The starting design is a 91-residue minibinder that lays its first strand and its first helix against a DUF2787 domain-containing protein from Pasteurellaceae. All structures and binding effects described here are computed, not measured.

Target sequence: MIDHNTIINSIPYPIRSFFEIESMEFEDNEQYQTAIKAFITAVDIINSHCHINKKVVLIFGSRQMQVDIDGIPFSYYIPQPALHLHIRNFIYLNVVESSTLSYESQVGAYLEELVHAFMNARNEELTHKIVELLYPCVKHSAEYGFVRR

Starting design: MKKILVDISIYPDSVILTFKEEDDDISLRPLYYISEEKIEDPTGVEREGNTFILYAKNGSYRFDAEEDEPDKVENSFKLAIKLIKIKEEEQ

The binder's strand, from V6 to I10, hydrogen bonds with the target's N53, N120 and M119. On the binder's helix, K72, N75 and S76 hydrogen bond to the target's N47, S48 and H49. Further along, L79, L83 and I86 cover a hydrophobic patch made of the target's M119, L126, I130, L133 and L134, and E90 forms a salt bridge with the target's K129. Each variant is compared with its parent, the best design up to that point.

L79F is predicted to weaken binding. The binder's leucine sits against the target's M119, L133 and L134, and with phenylalanine there the complex cannot be placed reliably. A rigid ring is probably too bulky for this spot.

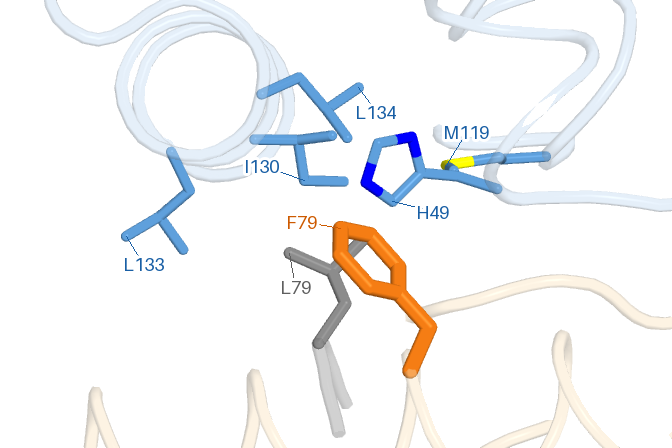
L79F near the target's H49, M119, I130, L133 and L134, with the old side chain gray, the new one orange and the target's residues blue. Only one of the repeated predictions is pictured each time, with dashes for its possible hydrogen bonds; a bond that most other predictions lack is treated as absent in the text.

E66L+V73A+K82R leaves predicted binding about the same. Leucine at loop position 66 leans on the target's H51 as glutamate did, while V73A gives up only a glancing contact with that histidine. R82 meets the target's L133 more fully than lysine did, without net benefit, and the parent stays.

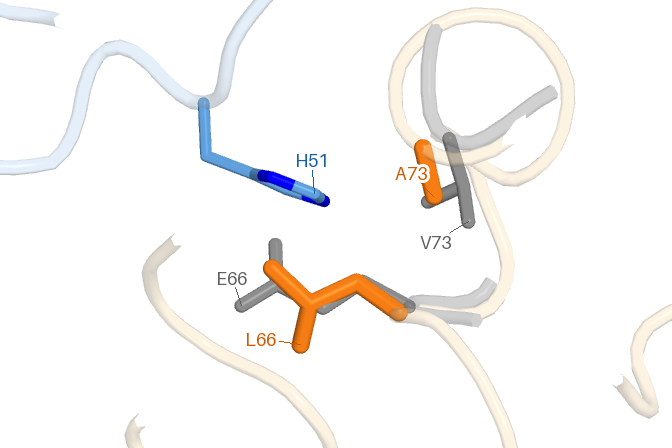
E66L+V73A beside the target's H51.

E90G makes little difference to predicted binding and is not kept. Glycine removes the helix's salt bridge with the target's K129, but also a likely repulsion from the target's E125. The two effects may cancel.

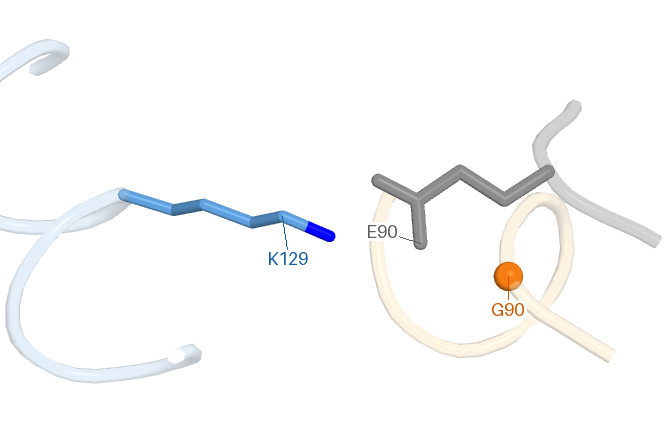
E90G beside the target's K129.

With D7T, predicted binding is essentially unchanged, so the parent stands. This strand position trades a hydrogen bond with the target's N120 for one with N53, suggesting that either small polar side chain can find a partner here.

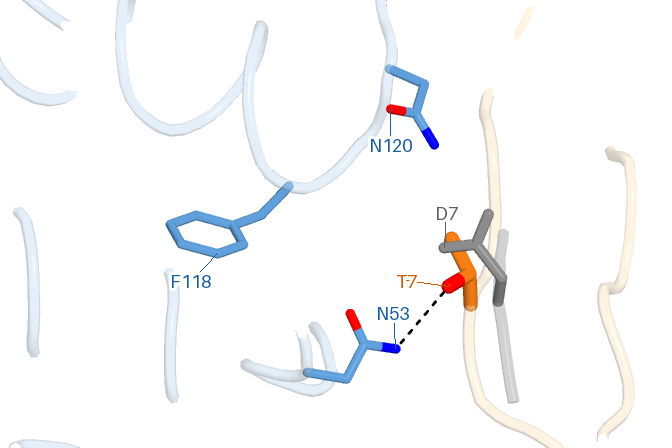
D7T with the target's N53, F118 and N120.

P70V+L79V+K82R is predicted to strengthen binding and becomes the parent. Position 70 of the helix has no lasting contact with the target before or after. V79 rests on the target's H49 and M119, where leucine reached M119, L133 and L134, and R82 now lies against L133. The binder's I10 also gains a backbone hydrogen bond to the target's N120. A smaller residue at 79 may seat the helix better, but no swap can be credited alone.

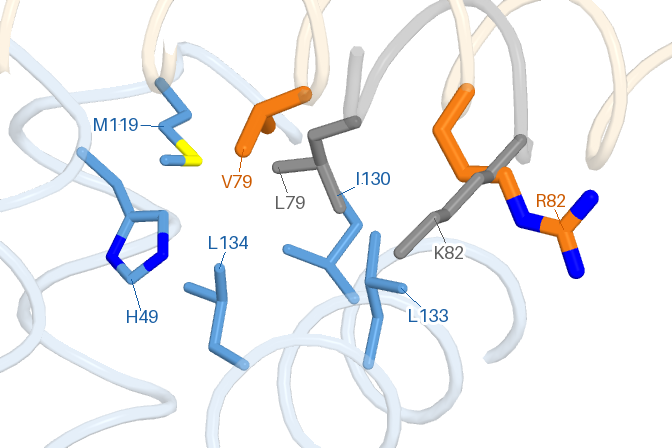
L79V+K82R with the target's H49, M119, I130, L133 and L134.

N75W is predicted to weaken binding sharply. The helix loses asparagine's hydrogen bond to the backbone of the target's S48, while tryptophan spreads over H49, C50, M119 and L134 and the binder shifts. The added hydrophobic contact seems a poor exchange for a small, well-placed polar group.

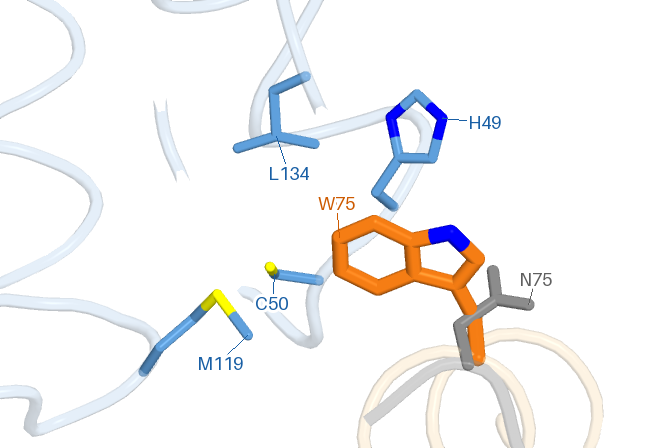
N75W with the target's H49, C50, M119 and L134, the old binder overlaid on the new pose.

D7Y is also predicted to weaken binding greatly. Tyrosine touches the target's H51 and N53, as aspartate does in this parent, but lacks its hydrogen bond to N53. Since threonine was tolerated, the position appears to need a short side chain that can hydrogen bond.

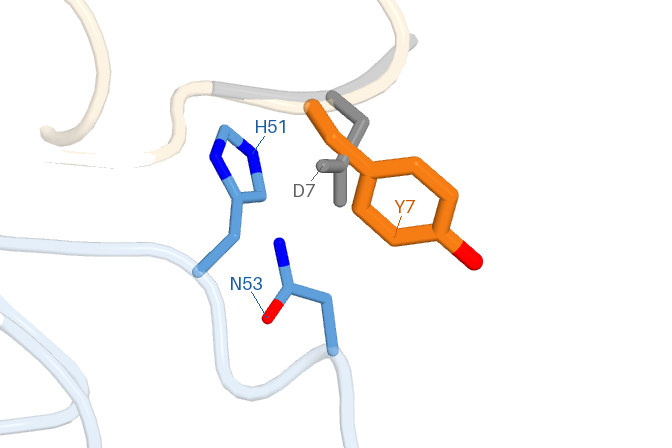
D7Y against the target's H51 and N53.

For I8A+Y11F+L83F, predicted binding is much weaker, and no dependable pose emerges. In the parent, the strand's I8 and Y11 touch the target's H51 and N120 respectively, and the helix's L83 touches I130. Lost bulk at 8, a missing hydroxyl at 11 or crowding at 83 could each contribute.

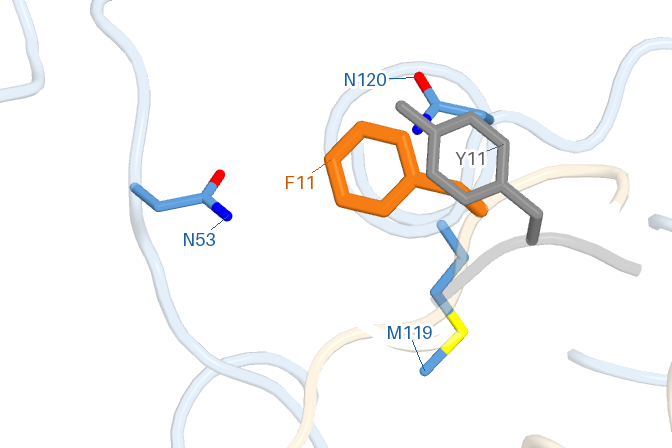
Y11F near the target's N53, M119 and N120.

I10A+K72L+V79I is predicted to weaken binding severely, again leaving the pose uncertain. The swaps shorten a strand side chain that lies on the target's M119, remove an amine from the hydrogen-bonding site at the target's N47 and C50, and add bulk beside its H49 and M119. Their effects cannot be separated.

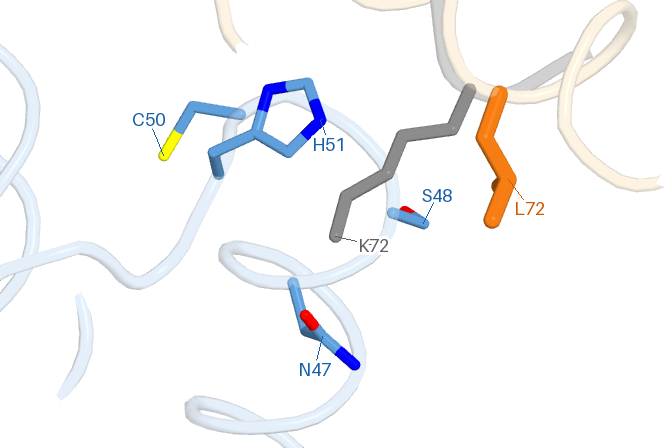
K72L with the target's N47, S48, C50 and H51, the variant overlaid on the earlier design's pose.

V6I has no appreciable effect on predicted binding and is set aside. Both residues merely graze the target's H51, so the extra carbon on the strand has little to meet.

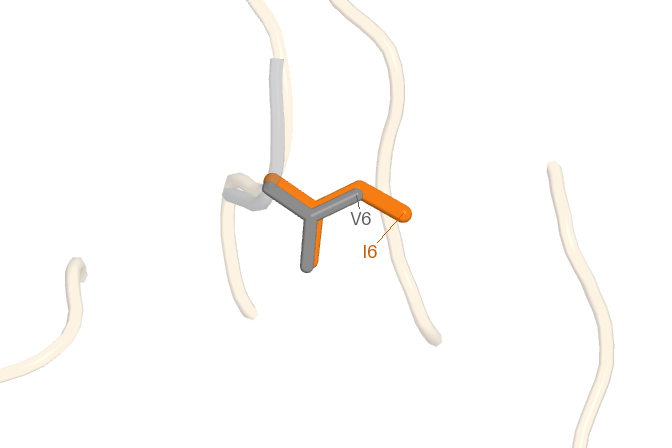
V6I, with no target residue close enough to be drawn.

K72Q is predicted to weaken binding substantially. Glutamine keeps the hydrogen bonds to the target's N47, but loses the one to the C50 backbone and the contact with H51, and the binder moves. This end of the helix may need a long, positively charged donor, which suits exposed backbone carbonyls.

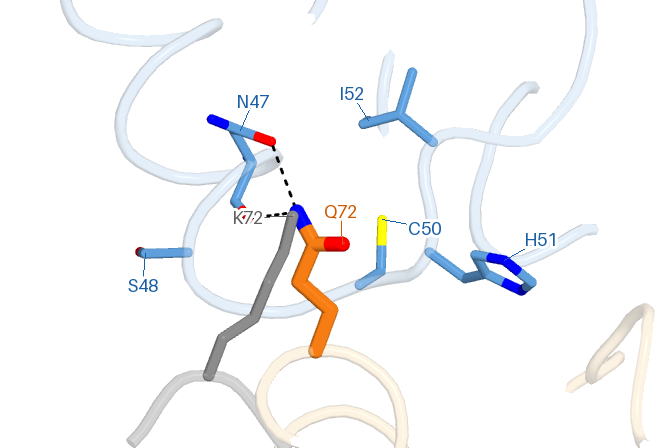
K72Q among the target's N47, S48, C50, H51 and I52.

After E90W, predicted binding stays roughly level, and the parent is retained. Tryptophan replaces the salt bridge with a hydrogen bond to the target's E125 and lies across E125 and K129. With glycine also tolerated, this position looks permissive.

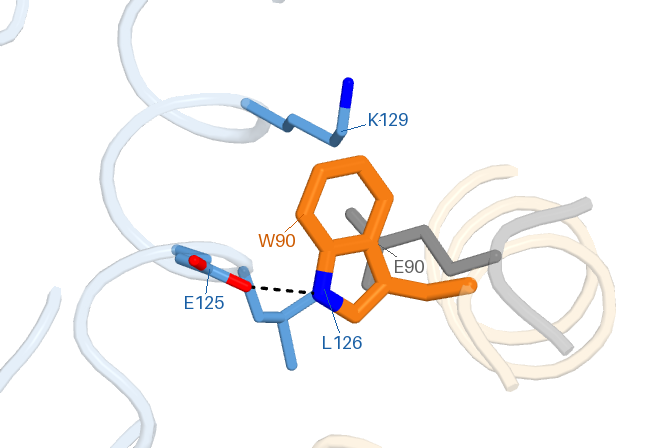
E90W with the target's E125, L126 and K129.

K87Y is predicted to strengthen binding and is carried forward. Lysine makes no lasting contact from this helix position, whereas tyrosine lies on the target's L126 and K129, plausibly extending the buried surface and removing a positive charge near K129. The pose shifts too, and the binder's V6, D7 and S9 gain hydrogen bonds to the target's N53 or N120. The strand rearranged similarly with N75W and K72Q, so that movement alone does not explain the gain.

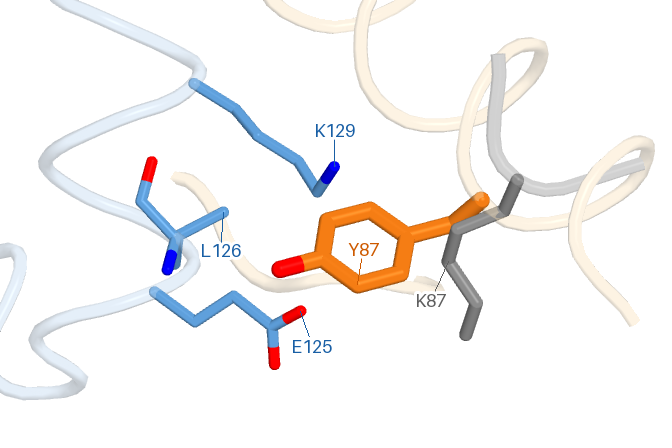
K87Y with the target's E125, L126 and K129, the old binder overlaid on the new pose.

V79A is predicted to weaken binding heavily. In this parent the valine touches the target's L134, and with alanine the binder has no reliable placement. Taken with L79F, this suggests a narrow size window, with alanine underfilling a space that phenylalanine overfills.

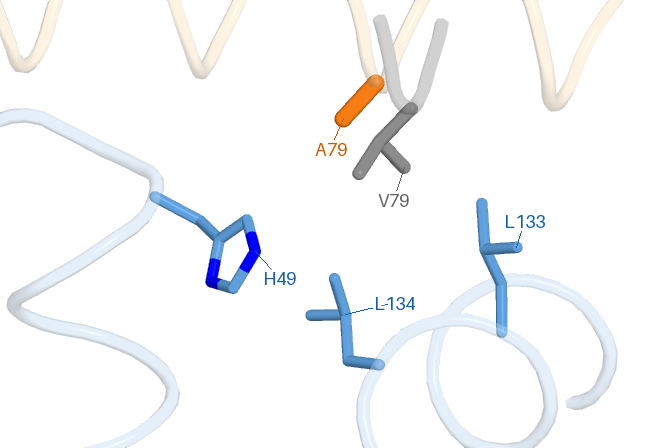
V79A near the target's H49, L133 and L134.

K2R+S9A+Y11Q is predicted to weaken binding by a wide margin. Of these strand positions, 2 stays clear of the target and 11 only brushes its N120 and L126, before and after. A9 still touches N120 but cannot make serine's hydrogen bond. That loss is a possible cause, though the contacts do not account well for so large a drop.

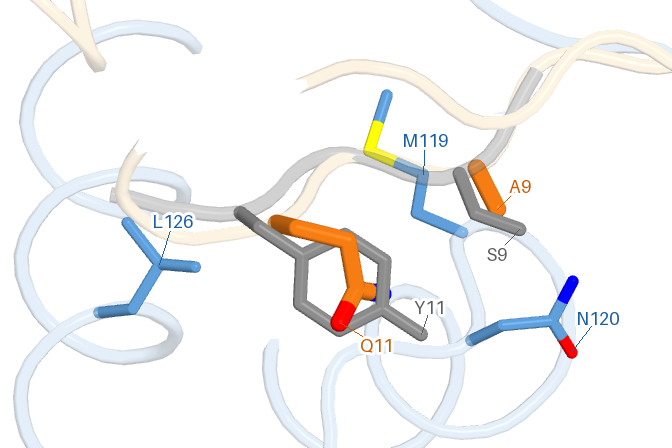
S9A+Y11Q with the target's M119, N120 and L126.

L83A is predicted to strengthen binding greatly and gives the new parent. Leucine touches the target's L126, K129, I130 and L133, while alanine touches only I130. The gains appear on the binder's strand: I8 forms a backbone hydrogen bond to the target's N120, and I10 pairs backbone to backbone with M119 and reaches I130. These come despite the loss of S9's hydrogen bond to N120 and Y87's contact with K129. The leucine was probably acting as a wedge that kept the strand from settling.

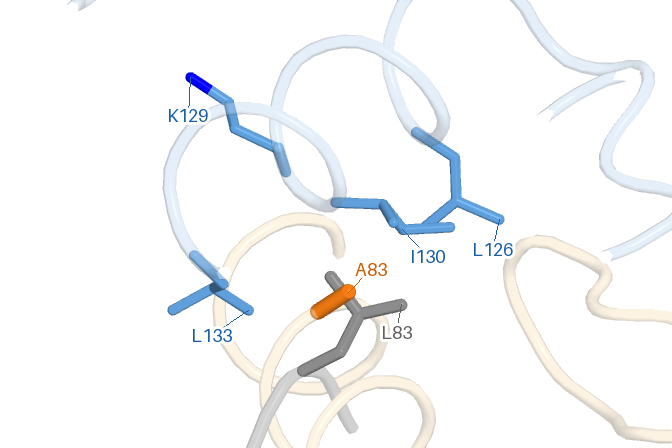
L83A with the target's L126, K129, I130 and L133.

Y11E+K72R+S76V is predicted to strengthen binding and is adopted. Like tyrosine, E11 only skims the target's L126. R72 keeps the positive charge and the hydrogen bonds to the target's N47, and now lies against N47 as well as C50. V76 hydrogen bonds to the target's H49 through its backbone and adds nonpolar contact with C50 and M119 that serine lacked. The helix swaps are the likelier contributors, though none is tested alone.

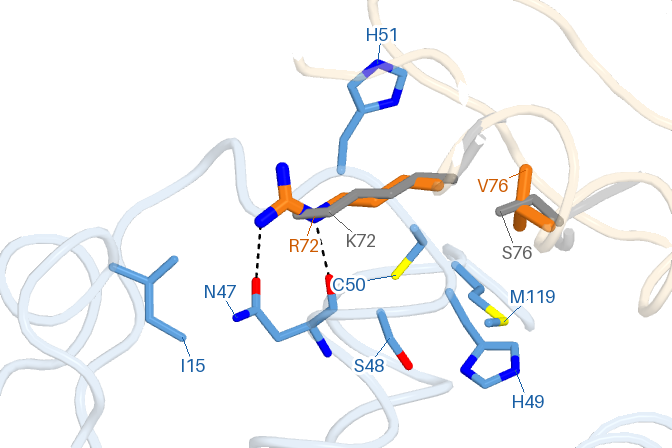
K72R+S76V with the target's I15, N47, S48, H49, C50, H51 and M119.

That variant is the best design overall, carrying Y11E+P70V+K72R+S76V+L79V+K82R+L83A+K87Y. It is predicted to bind far more strongly than the starting design, and its interface is modelled with confidence.

Final design: MKKILVDISIEPDSVILTFKEEDDDISLRPLYYISEEKIEDPTGVEREGNTFILYAKNGSYRFDAEEDEVDRVENVFKVAIRAIKIYEEEQ

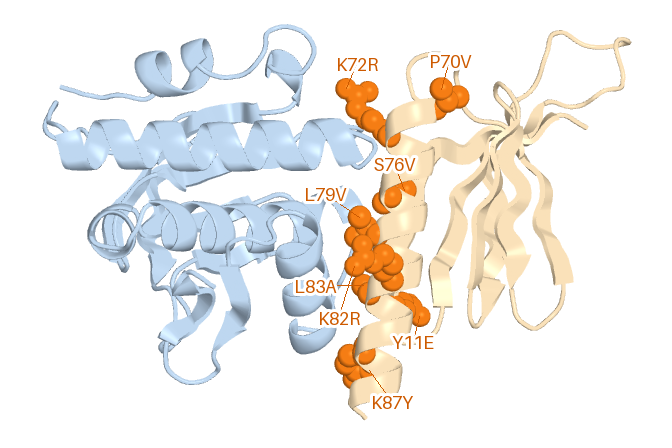
The whole final complex, with the target pale blue, the binder pale orange and the side chains that differ from the start as orange spheres.

For this target, the predictions favor a strand lying close enough to hydrogen bond with the target's N53, M119 and N120, with a short polar residue at binder position 7. The strand's I8, S9 and I10 are best kept, although they were changed only in combinations. On the helix, the favored residues are lysine or arginine at 72 and asparagine at 75, facing the target's N47 to C50. Over the hydrophobic patch, fit appears to matter more than bulk: valine at 79, alanine at 83 and probably valine at 76, with tyrosine at 87 covering the target's L126 at the rim. Binder positions 6 and 90 tolerate the swaps tried. The predictions argue against large aromatics at 7, 75 and 79, alanine at 79, an uncharged residue at 72, and a side chain at 83 big enough to hold the strand away.